Tuning a nanobody against an ArsR-type helix-turn-helix protein

The target, an HTH arsR-type domain-containing protein from Lachnospiraceae: MDDKAMLNQFAACRKLLSALGDETRQMIITVLASADCKEGMRVGEITERTHLSRPAVSHHLKILLDTEVIGLRRQATMNFYYLELGGAWGELVTLVNHIEELRKICECEEE

The starting binder, a nanobody: EVQLVESGGGTVQPGGSLRLSCEVSGTGFDILLVGWDRQAPGKQRELVATITSSGRTDYADSVKGRFAISRDKDKNTVYLEMNNLKPEDTAVYYCDVTYLPSGTGDERNSWGQGTQVTVSS

Co-folded model of the target and the binder:
């Protein structure tokens, strides 16, 4: 195993991991995952479902948007937030698969 | 306060190209998304292209493959490259910003005065 490869995988995931490491943002992600992923959800519905204040929801949506965890689509004056399932999530899958391979190696070496 | 300055409109022949620019400035807000709307005579204003604060783009079907929206990180300027222009692209084009004023949860929109694009032979 190339130790530079894993360090690079962590670096590629740094912003995503930071964004995911907050309980409020995890609740927002969970609410968005329960909706139709193509239509998304407006801030009012997200606020209602998370039971958070609107300024708190908007603050965390901005963080999620800037880290590419979510996207924003506008239709007229309406703003729809949706989970962005490409890009950064692919980097996370790569890191997790690497860790899983290490786990398999260590388990096979135990007798 | 958000301030918008649009430029780059003009008259071109069918098949021609134009580049629109929108400079977004001010303090006390976070930009969520910048876009271009257009309004042709006798028609409703329609959203043409958007770019989010993270750089993700989206386009109306009528302009996909012909228009490209981009952002200049150094100048906080958003561009619309319009290629293979058609007479039906004739409209006033407005730069449109979706932003979040500091300390509020209320998303707001603002747009400029518009720039005329005319495509005629």
């Amino acid at each position: 195993m190339d130790d530079k490869a894993m360090l690079n995988q962590f670096a590629a995931c740094r912003k995503l991991l930071s964004a995911l490491g907050d309980e409020t943002r995890q609740m927002i992600i969970t609410v968005l995952a329960s909706a139709d992923c193509k239509e998304g959800m407006r801030v009012g519905e997200i606020t209602e479902r998370t039971h958070l204040s609107r300024p708190a929801v908007s603050h965390h949506l901005k963080i999620l948007l800037d880290t590419e965890v979510i996207g924003l689509r506008r239709q007229a004056t309406m703003n729809f937030y949706y989970l962005e399932l490409g890009g950064a999530w692919g980097e996370l899958v790569t890191l997790v698969n690497h860790i899983e391979e290490l786990r398999k190696i260590c388990e096979c070496e135990e007798e | 306060e958000v301030q918008l300055v649009e430029s780059g409109g003009g008259t071109v022949q069918p098949g021609g190209s134009l580049r629109l620019s929108c400079e977004v400035s001010g303090t006390g807000f976070d930009i969520l998304l910048v876009g271009w709307d257009r309004q042709a005579p006798g028609k409703q204003r329609e959203l043409v292209a958007t770019i989010t604060s993270s750089g993700r783009t989206d386009y109306a079907d009528s302009v996909k493959g012909r228009f490209a929206i981009s952002r200049d990180k150094d100048k906080n300027t958003v561009y619309l490259e319009m290629n293979n222009l058609k007479p039906e692209d004739t409209a006033v084009y407005y730069c449109d910003v979706t932003y979040l004023p500091s300390g509020t949860g209320d998303e707001r929109n603002s747009w400029g005065q518009g720039t005329q694009v005319t495509v005629s032979s």

The site spans the target's helices (Arg54, Ser58, Lys62, Leu65, Asp66), strands (Leu72, Arg74, Asn79, Tyr81) and loops (Glu68, Glu84). At the start, the binder's CDR1 loop lies against Lys62, Leu65 and Leu72, while CDR2 faces the acidic Asp66, Glu68 and Glu84. CDR3 reaches from Arg54 and Ser58 to the strands, where the framework also meets Arg74. Numbering is sequential along each chain and follows no antibody scheme.

All structures and binding effects here come from computation, not measurement. Each mutant is built on, and compared with, the best design so far, called the baseline.

1. Should L32V be avoided? Result: Yes, predicted binding drops sharply. In CDR1, Leu32 rests against the target's Lys62 and Leu65. Valine is shorter and branches nearer the backbone, so it may fail to reach them, but the mutant cannot be placed reliably enough to check. Leu32 stays.

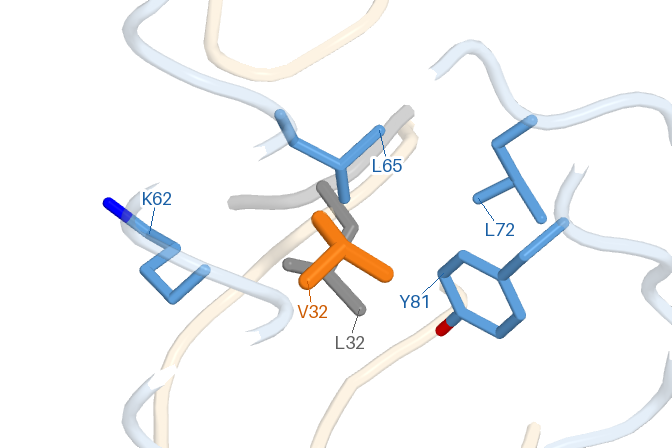
L32V near target Lys62, Leu65, Leu72 and Tyr81, with the old side chain gray, the new one orange and target residues blue. Throughout, dashed lines are the polar contacts of just the one model drawn; the text follows the consensus of the predictions, so the two can differ.

2. How would S54G change the binder's engagement with the target? Result: It strengthens predicted engagement. Ser54 in CDR2 sits against the target's Asp66 and Glu68, whereas glycine only grazes them and Leu65. The binder's Thr52 now meets target Leu65, suggesting that removing the side chain lets the loop settle closer. S54G enters the baseline.

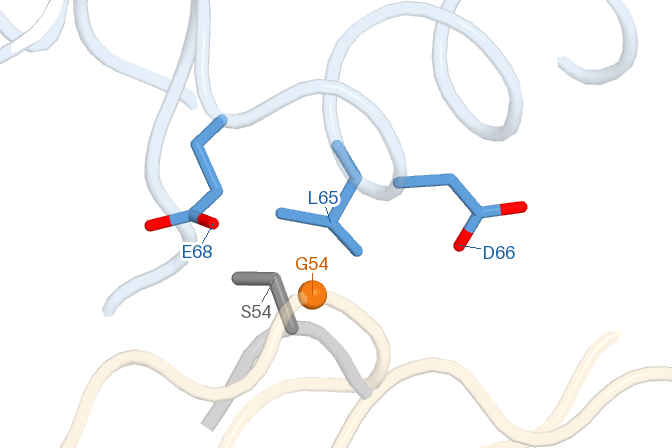
S54G beside target Leu65, Asp66 and Glu68.

3. What is the verdict on V34L, T98V and L100I together: a help, a hindrance or neither? Result: A help to predicted binding. In CDR3, Thr98 only skims the target's Arg74 and Asn79, while Val98 packs against both and against Leu72, a natural partner for a nonpolar side chain. Ile100 touches target Ser58 as leucine does, and CDR1 position 34 has no lasting contact either way. The binder's Asn109 also gains a hydrogen bond to target Asn79. No single mutation can be credited, and all three carry forward.

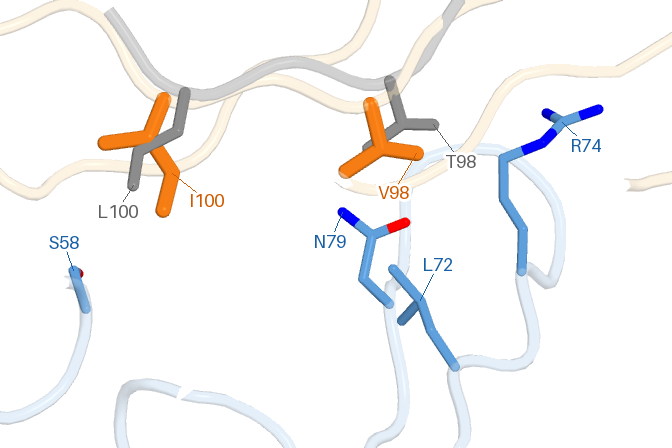
T98V and L100I with target Ser58, Leu72, Arg74 and Asn79.

4. Should D30S be avoided? Result: Not necessarily; it is predicted to be about neutral. Aspartate and serine at this CDR1 position both lean on the target's Lys62, so the negative charge seems dispensable. A salt bridge gained between binder Arg56 and target Glu68 brings no clear advantage, and the baseline keeps Asp30.

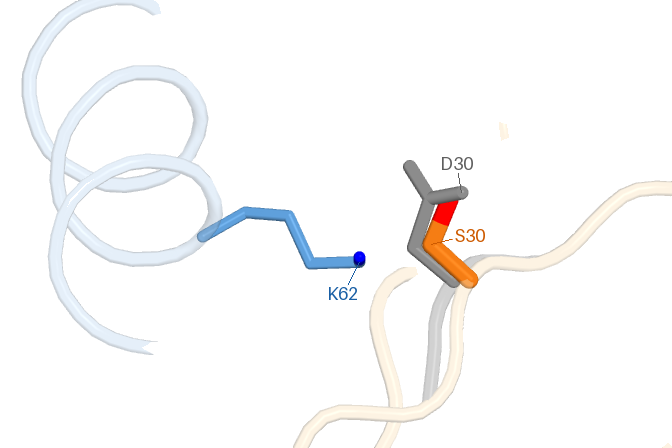
D30S next to target Lys62.

5. How would P101I alter engagement with the target? Result: It strengthens engagement in the model. Neither proline nor isoleucine at this CDR3 position keeps a steady hold on the target, so the contacts do not explain the gain. Replacing proline's rigid ring might let the loop take a more suitable shape. P101I joins the baseline.

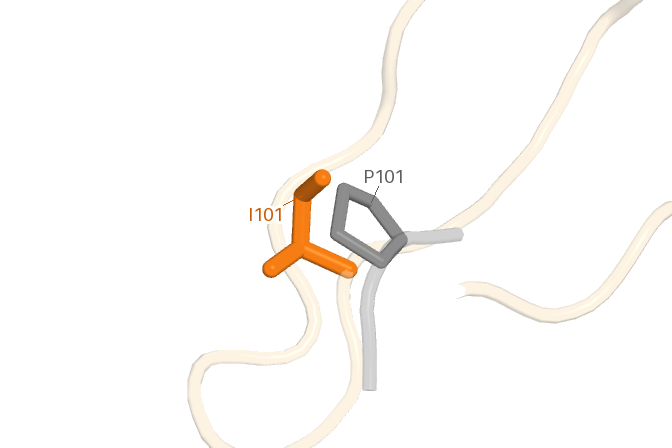
P101I, with no target residue close enough to be drawn.

6. Are G54F, D96H and G103R together a help, a hindrance or neither? Result: A hindrance to predicted binding. Phe54 puts a bulky CDR2 ring against the target's acidic Asp66 and Glu68. In CDR3, His96 trades aspartate's salt bridge to target Arg74 for a hydrogen bond and packing, and Arg103 loses glycine's faint touch on target Pro55. The binder's Asn109 gains a hydrogen bond to the backbone of target Thr77. Any of the three mutations could be responsible, and none is kept.

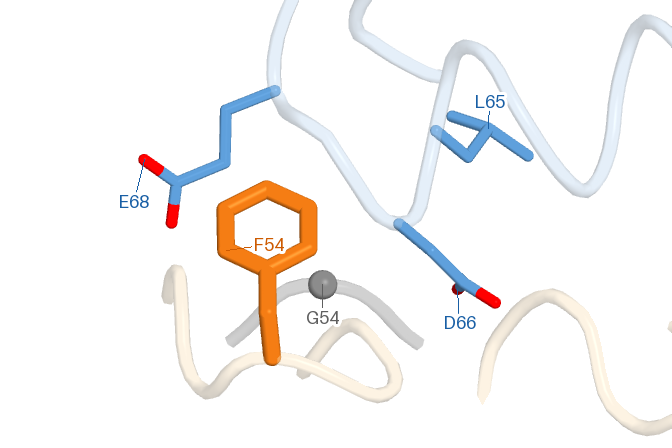
G54F beside target Leu65, Asp66 and Glu68.

7. Should G54R be avoided? Result: Yes, computed binding drops. A positive side chain might seem suited to this acidic patch, but the new CDR2 arginine lies against target Glu68 without forming a salt bridge, and it comes near the like charge of target Lys15. Repulsion may add to the cost of filling the space that glycine leaves open. The binder keeps Gly54.

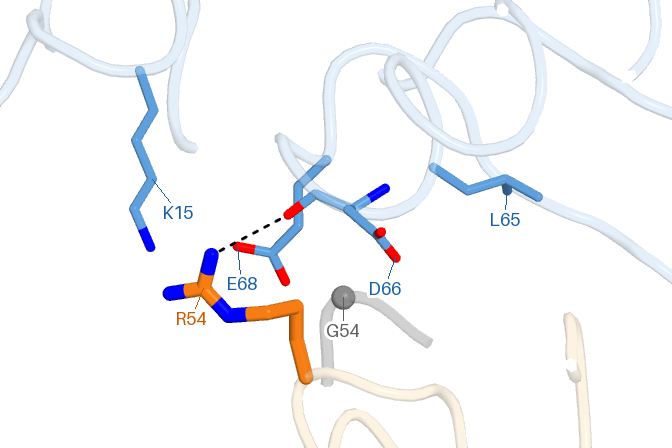
G54R with target Lys15, Leu65, Asp66 and Glu68.

8. How would N109E change the binder's hold on the target? Result: It weakens the predicted hold. Asn109 in CDR3 rests on target Thr77 and hydrogen-bonds to Asn79; glutamate exchanges these for a salt bridge with target Arg74. The binder's Gly105 gains a backbone hydrogen bond to target Arg54, but its Leu32, Val98 and Glu107 lose their packing on target Tyr81, Leu72 and Val43, respectively. The new charge pair apparently cannot repay these losses, and Asn109 stays.

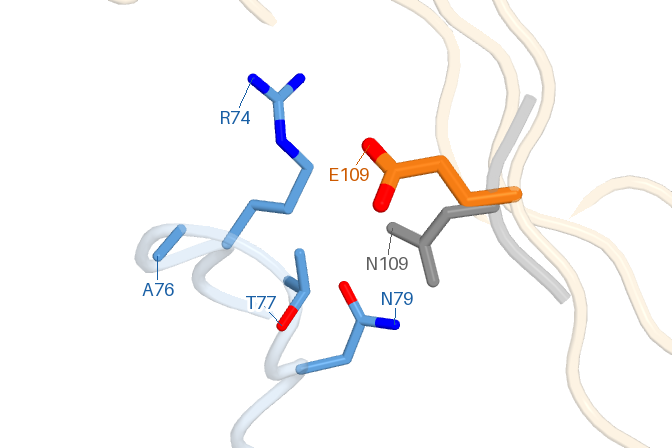
N109E among target Arg74, Ala76, Thr77 and Asn79.

9. Is D106E a help, a hindrance or neither? Result: Neither, really, as far as predicted binding goes. In the baseline, Asp106 of CDR3 only brushes the target's Arg54, and glutamate does the same. The charge is preserved and the extra length finds nothing new, so the baseline is unchanged.

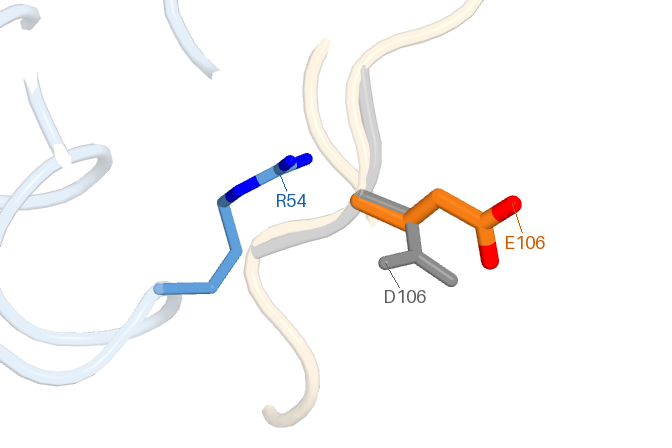
D106E near target Arg54.

10. Should L33W be avoided? Result: Not necessarily; modelled binding is about the same. Tryptophan keeps this CDR1 position's contact with target Leu72 and extends to Arg74, but the framework's Asp37 loses its salt bridge to that arginine. The binder's Asn109 also switches from packing against target Thr77 to hydrogen-bonding with its backbone. Gains and losses may cancel, and Leu33 remains.

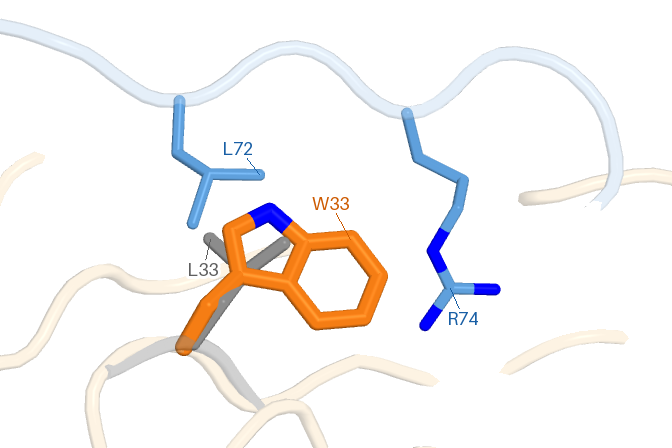
L33W with target Leu72 and Arg74.

11. How would V98E affect engagement? Result: It greatly weakens predicted engagement. Val98 in CDR3 nestles against target Leu72 and Asn79, whereas glutamate turns to target Arg74 and forms a salt bridge. The binder's Ile31 and Gly105 gain backbone hydrogen bonds, yet its Leu32 comes away from target Lys62 and Tyr81, and its Asn109 from target Thr77. A charge probably fits poorly in this partly nonpolar spot and disturbs the packing around it. Val98 is retained.

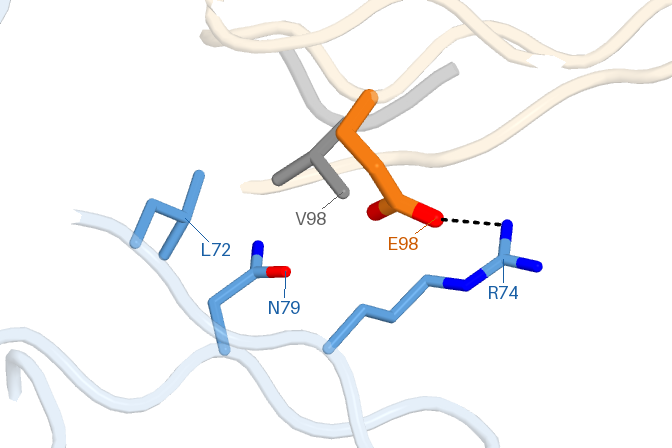
V98E beside target Leu72, Arg74 and Asn79.

12. What is the verdict on G54S, G105D and N109Q: a help, a hindrance or neither? Result: A large hindrance, by prediction. Ser54 returns CDR2 to its earlier contacts with target Asp66 and Glu68. In CDR3, Asp105 keeps the backbone hydrogen bond to target Ser58 and adds contact with Pro55, while Gln109 leaves target Thr77 and Asn79 for Arg74. Packing shifts elsewhere too: binder Ile100 reaches target Lys62, but binder Leu32 loses target Tyr81. Undoing S54G plausibly contributes, though the effects cannot be separated. The baseline stands.

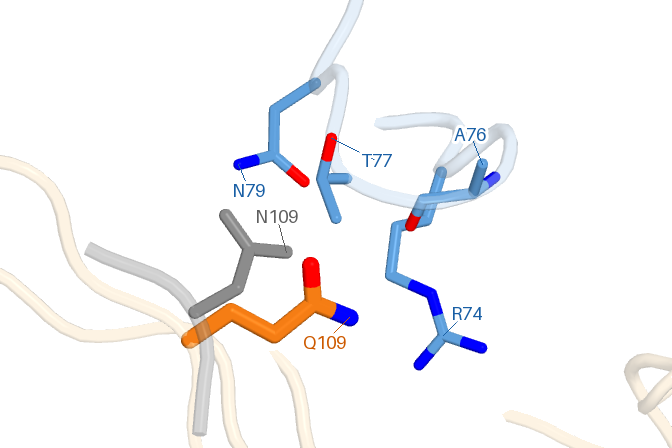
N109Q among target Arg74, Ala76, Thr77 and Asn79.

13. Should G54H be avoided? Result: Yes, binding is expected to drop. Histidine presses on target Asp66 and Glu68, which glycine hardly reaches, and CDR3 gains packing on target Arg74 and Tyr81. More contact need not mean a better design: CDR2 seems to prefer glycine's small size or backbone freedom here. Gly54 stays.

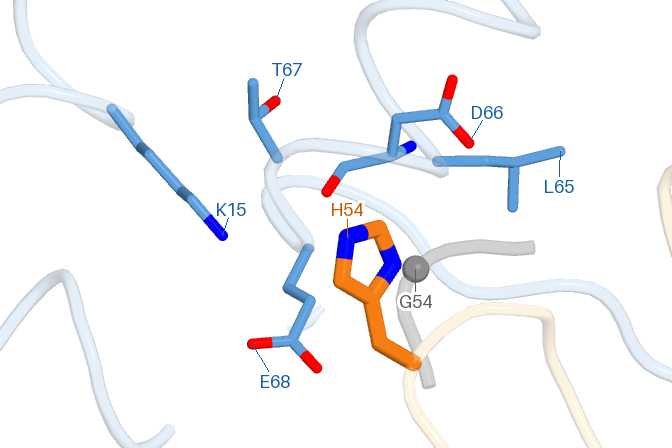
G54H with target Lys15, Leu65, Asp66, Thr67 and Glu68.

14. How would S53I, G54F and N109G together change engagement? Result: They weaken it severely in the prediction. The mutant has no trustworthy placement on the target, so its contacts are unknown. The mutations remove the binder side chains that hydrogen-bond to target Asp66 (Ser53) and Asn79 (Asn109), and add bulk at CDR2 position 54. Any of these could matter, and none is adopted.

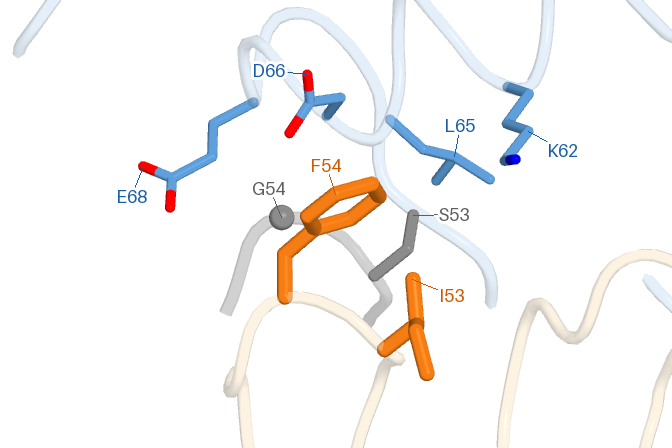
G54F and S53I near target Lys62, Leu65, Asp66 and Glu68.

15. Are R56S, G105I and N109E a help, a hindrance or neither? Result: A major hindrance to computed binding. Arg56 in CDR2 forms salt bridges with target Glu68 and Glu84, while serine scarcely reaches Glu68. In CDR3, Ile105 swaps a backbone hydrogen bond to target Ser58 for packing on Val43, Arg54 and Val57, and binder Thr104 bonds to that serine instead. Binder Glu109 again pairs with target Arg74, which loses its bridge to framework Asp37. The lost charge pairs are a plausible but unisolated cause. The baseline is kept.

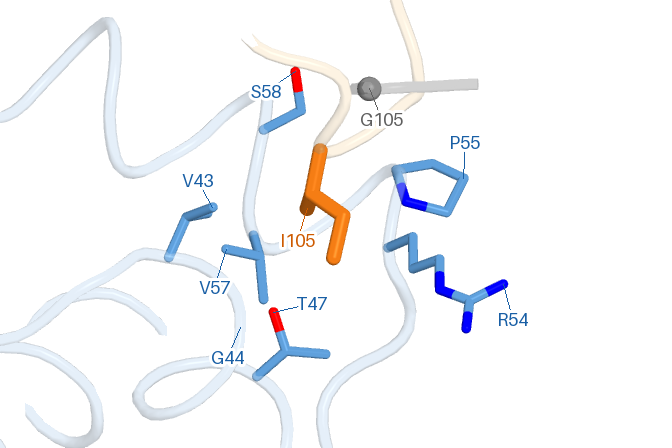
G105I with target residues including Val43, Arg54, Val57 and Ser58.

16. Should the combination of D30I, G54K and E107S be avoided? Result: Yes, predicted binding falls steeply. Glu107 in CDR3 lies against target Val43 and hydrogen-bonds to Asn79 and Tyr81; the shorter serine merely grazes Asn79. Ile30 preserves the CDR1 contact with target Lys62, and Lys54 sets a CDR2 side chain against target Asp66. The lost hydrogen bonds and the lost glycine may both contribute. These mutations are not carried forward.

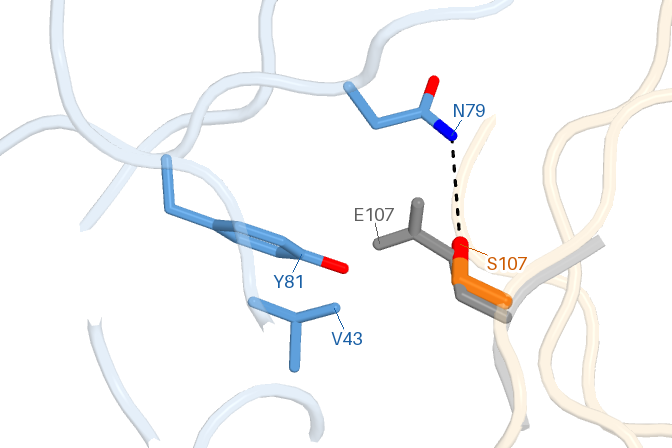
E107S beside target Val43, Asn79 and Tyr81.

The best design is mutant 5, which carries V34L, S54G, T98V, L100I and P101I. It is predicted to bind far better than the starting nanobody, and its interface is modelled with confidence.

Its sequence: EVQLVESGGGTVQPGGSLRLSCEVSGTGFDILLLGWDRQAPGKQRELVATITSGGRTDYADSVKGRFAISRDKDKNTVYLEMNNLKPEDTAVYYCDVVYIISGTGDERNSWGQGTQVTVSS

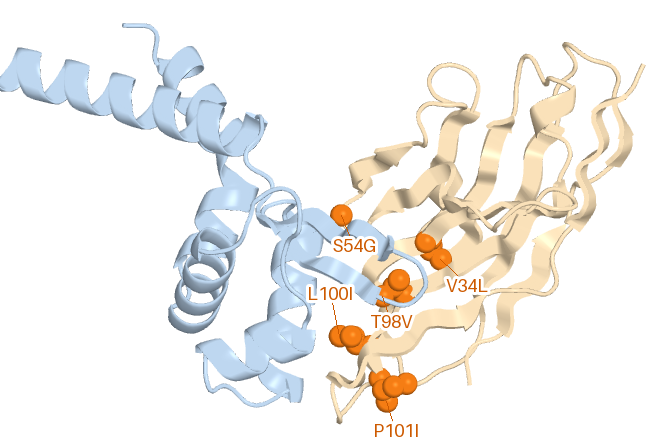
The final complex, with the target pale blue, the binder pale orange and side chains that differ from the start as orange spheres.

What does this target want from a binder? The predictions favor nonpolar side chains against its Leu65 and Leu72, supplied by the binder's Leu32, Leu33 and Val98. Shortening Leu32 to valine or putting glutamate at 98 is very costly, while position 33 tolerates tryptophan. Isoleucine is preferred to proline at binder position 101, despite making no steady contact.

Around that packing, the favored design places polar partners. Its Ser53 hydrogen-bonds to target Asp66, its Arg56 pairs with target Glu68 and Glu84, and its Asp37 and Asp96 pair with target Arg74. Its Glu107 and Asn109 hydrogen-bond to target Asn79, with Glu107 also reaching Tyr81. Of these, only Asn109 is tested alone, so the case for the others is less direct. Binder positions 30 and 106 accept the modest single swaps tried.

Finally, the predictions favor glycine at binder position 54 over every alternative tried, and they disfavor adding another acid for target Arg74 at the expense of existing packing and hydrogen bonds.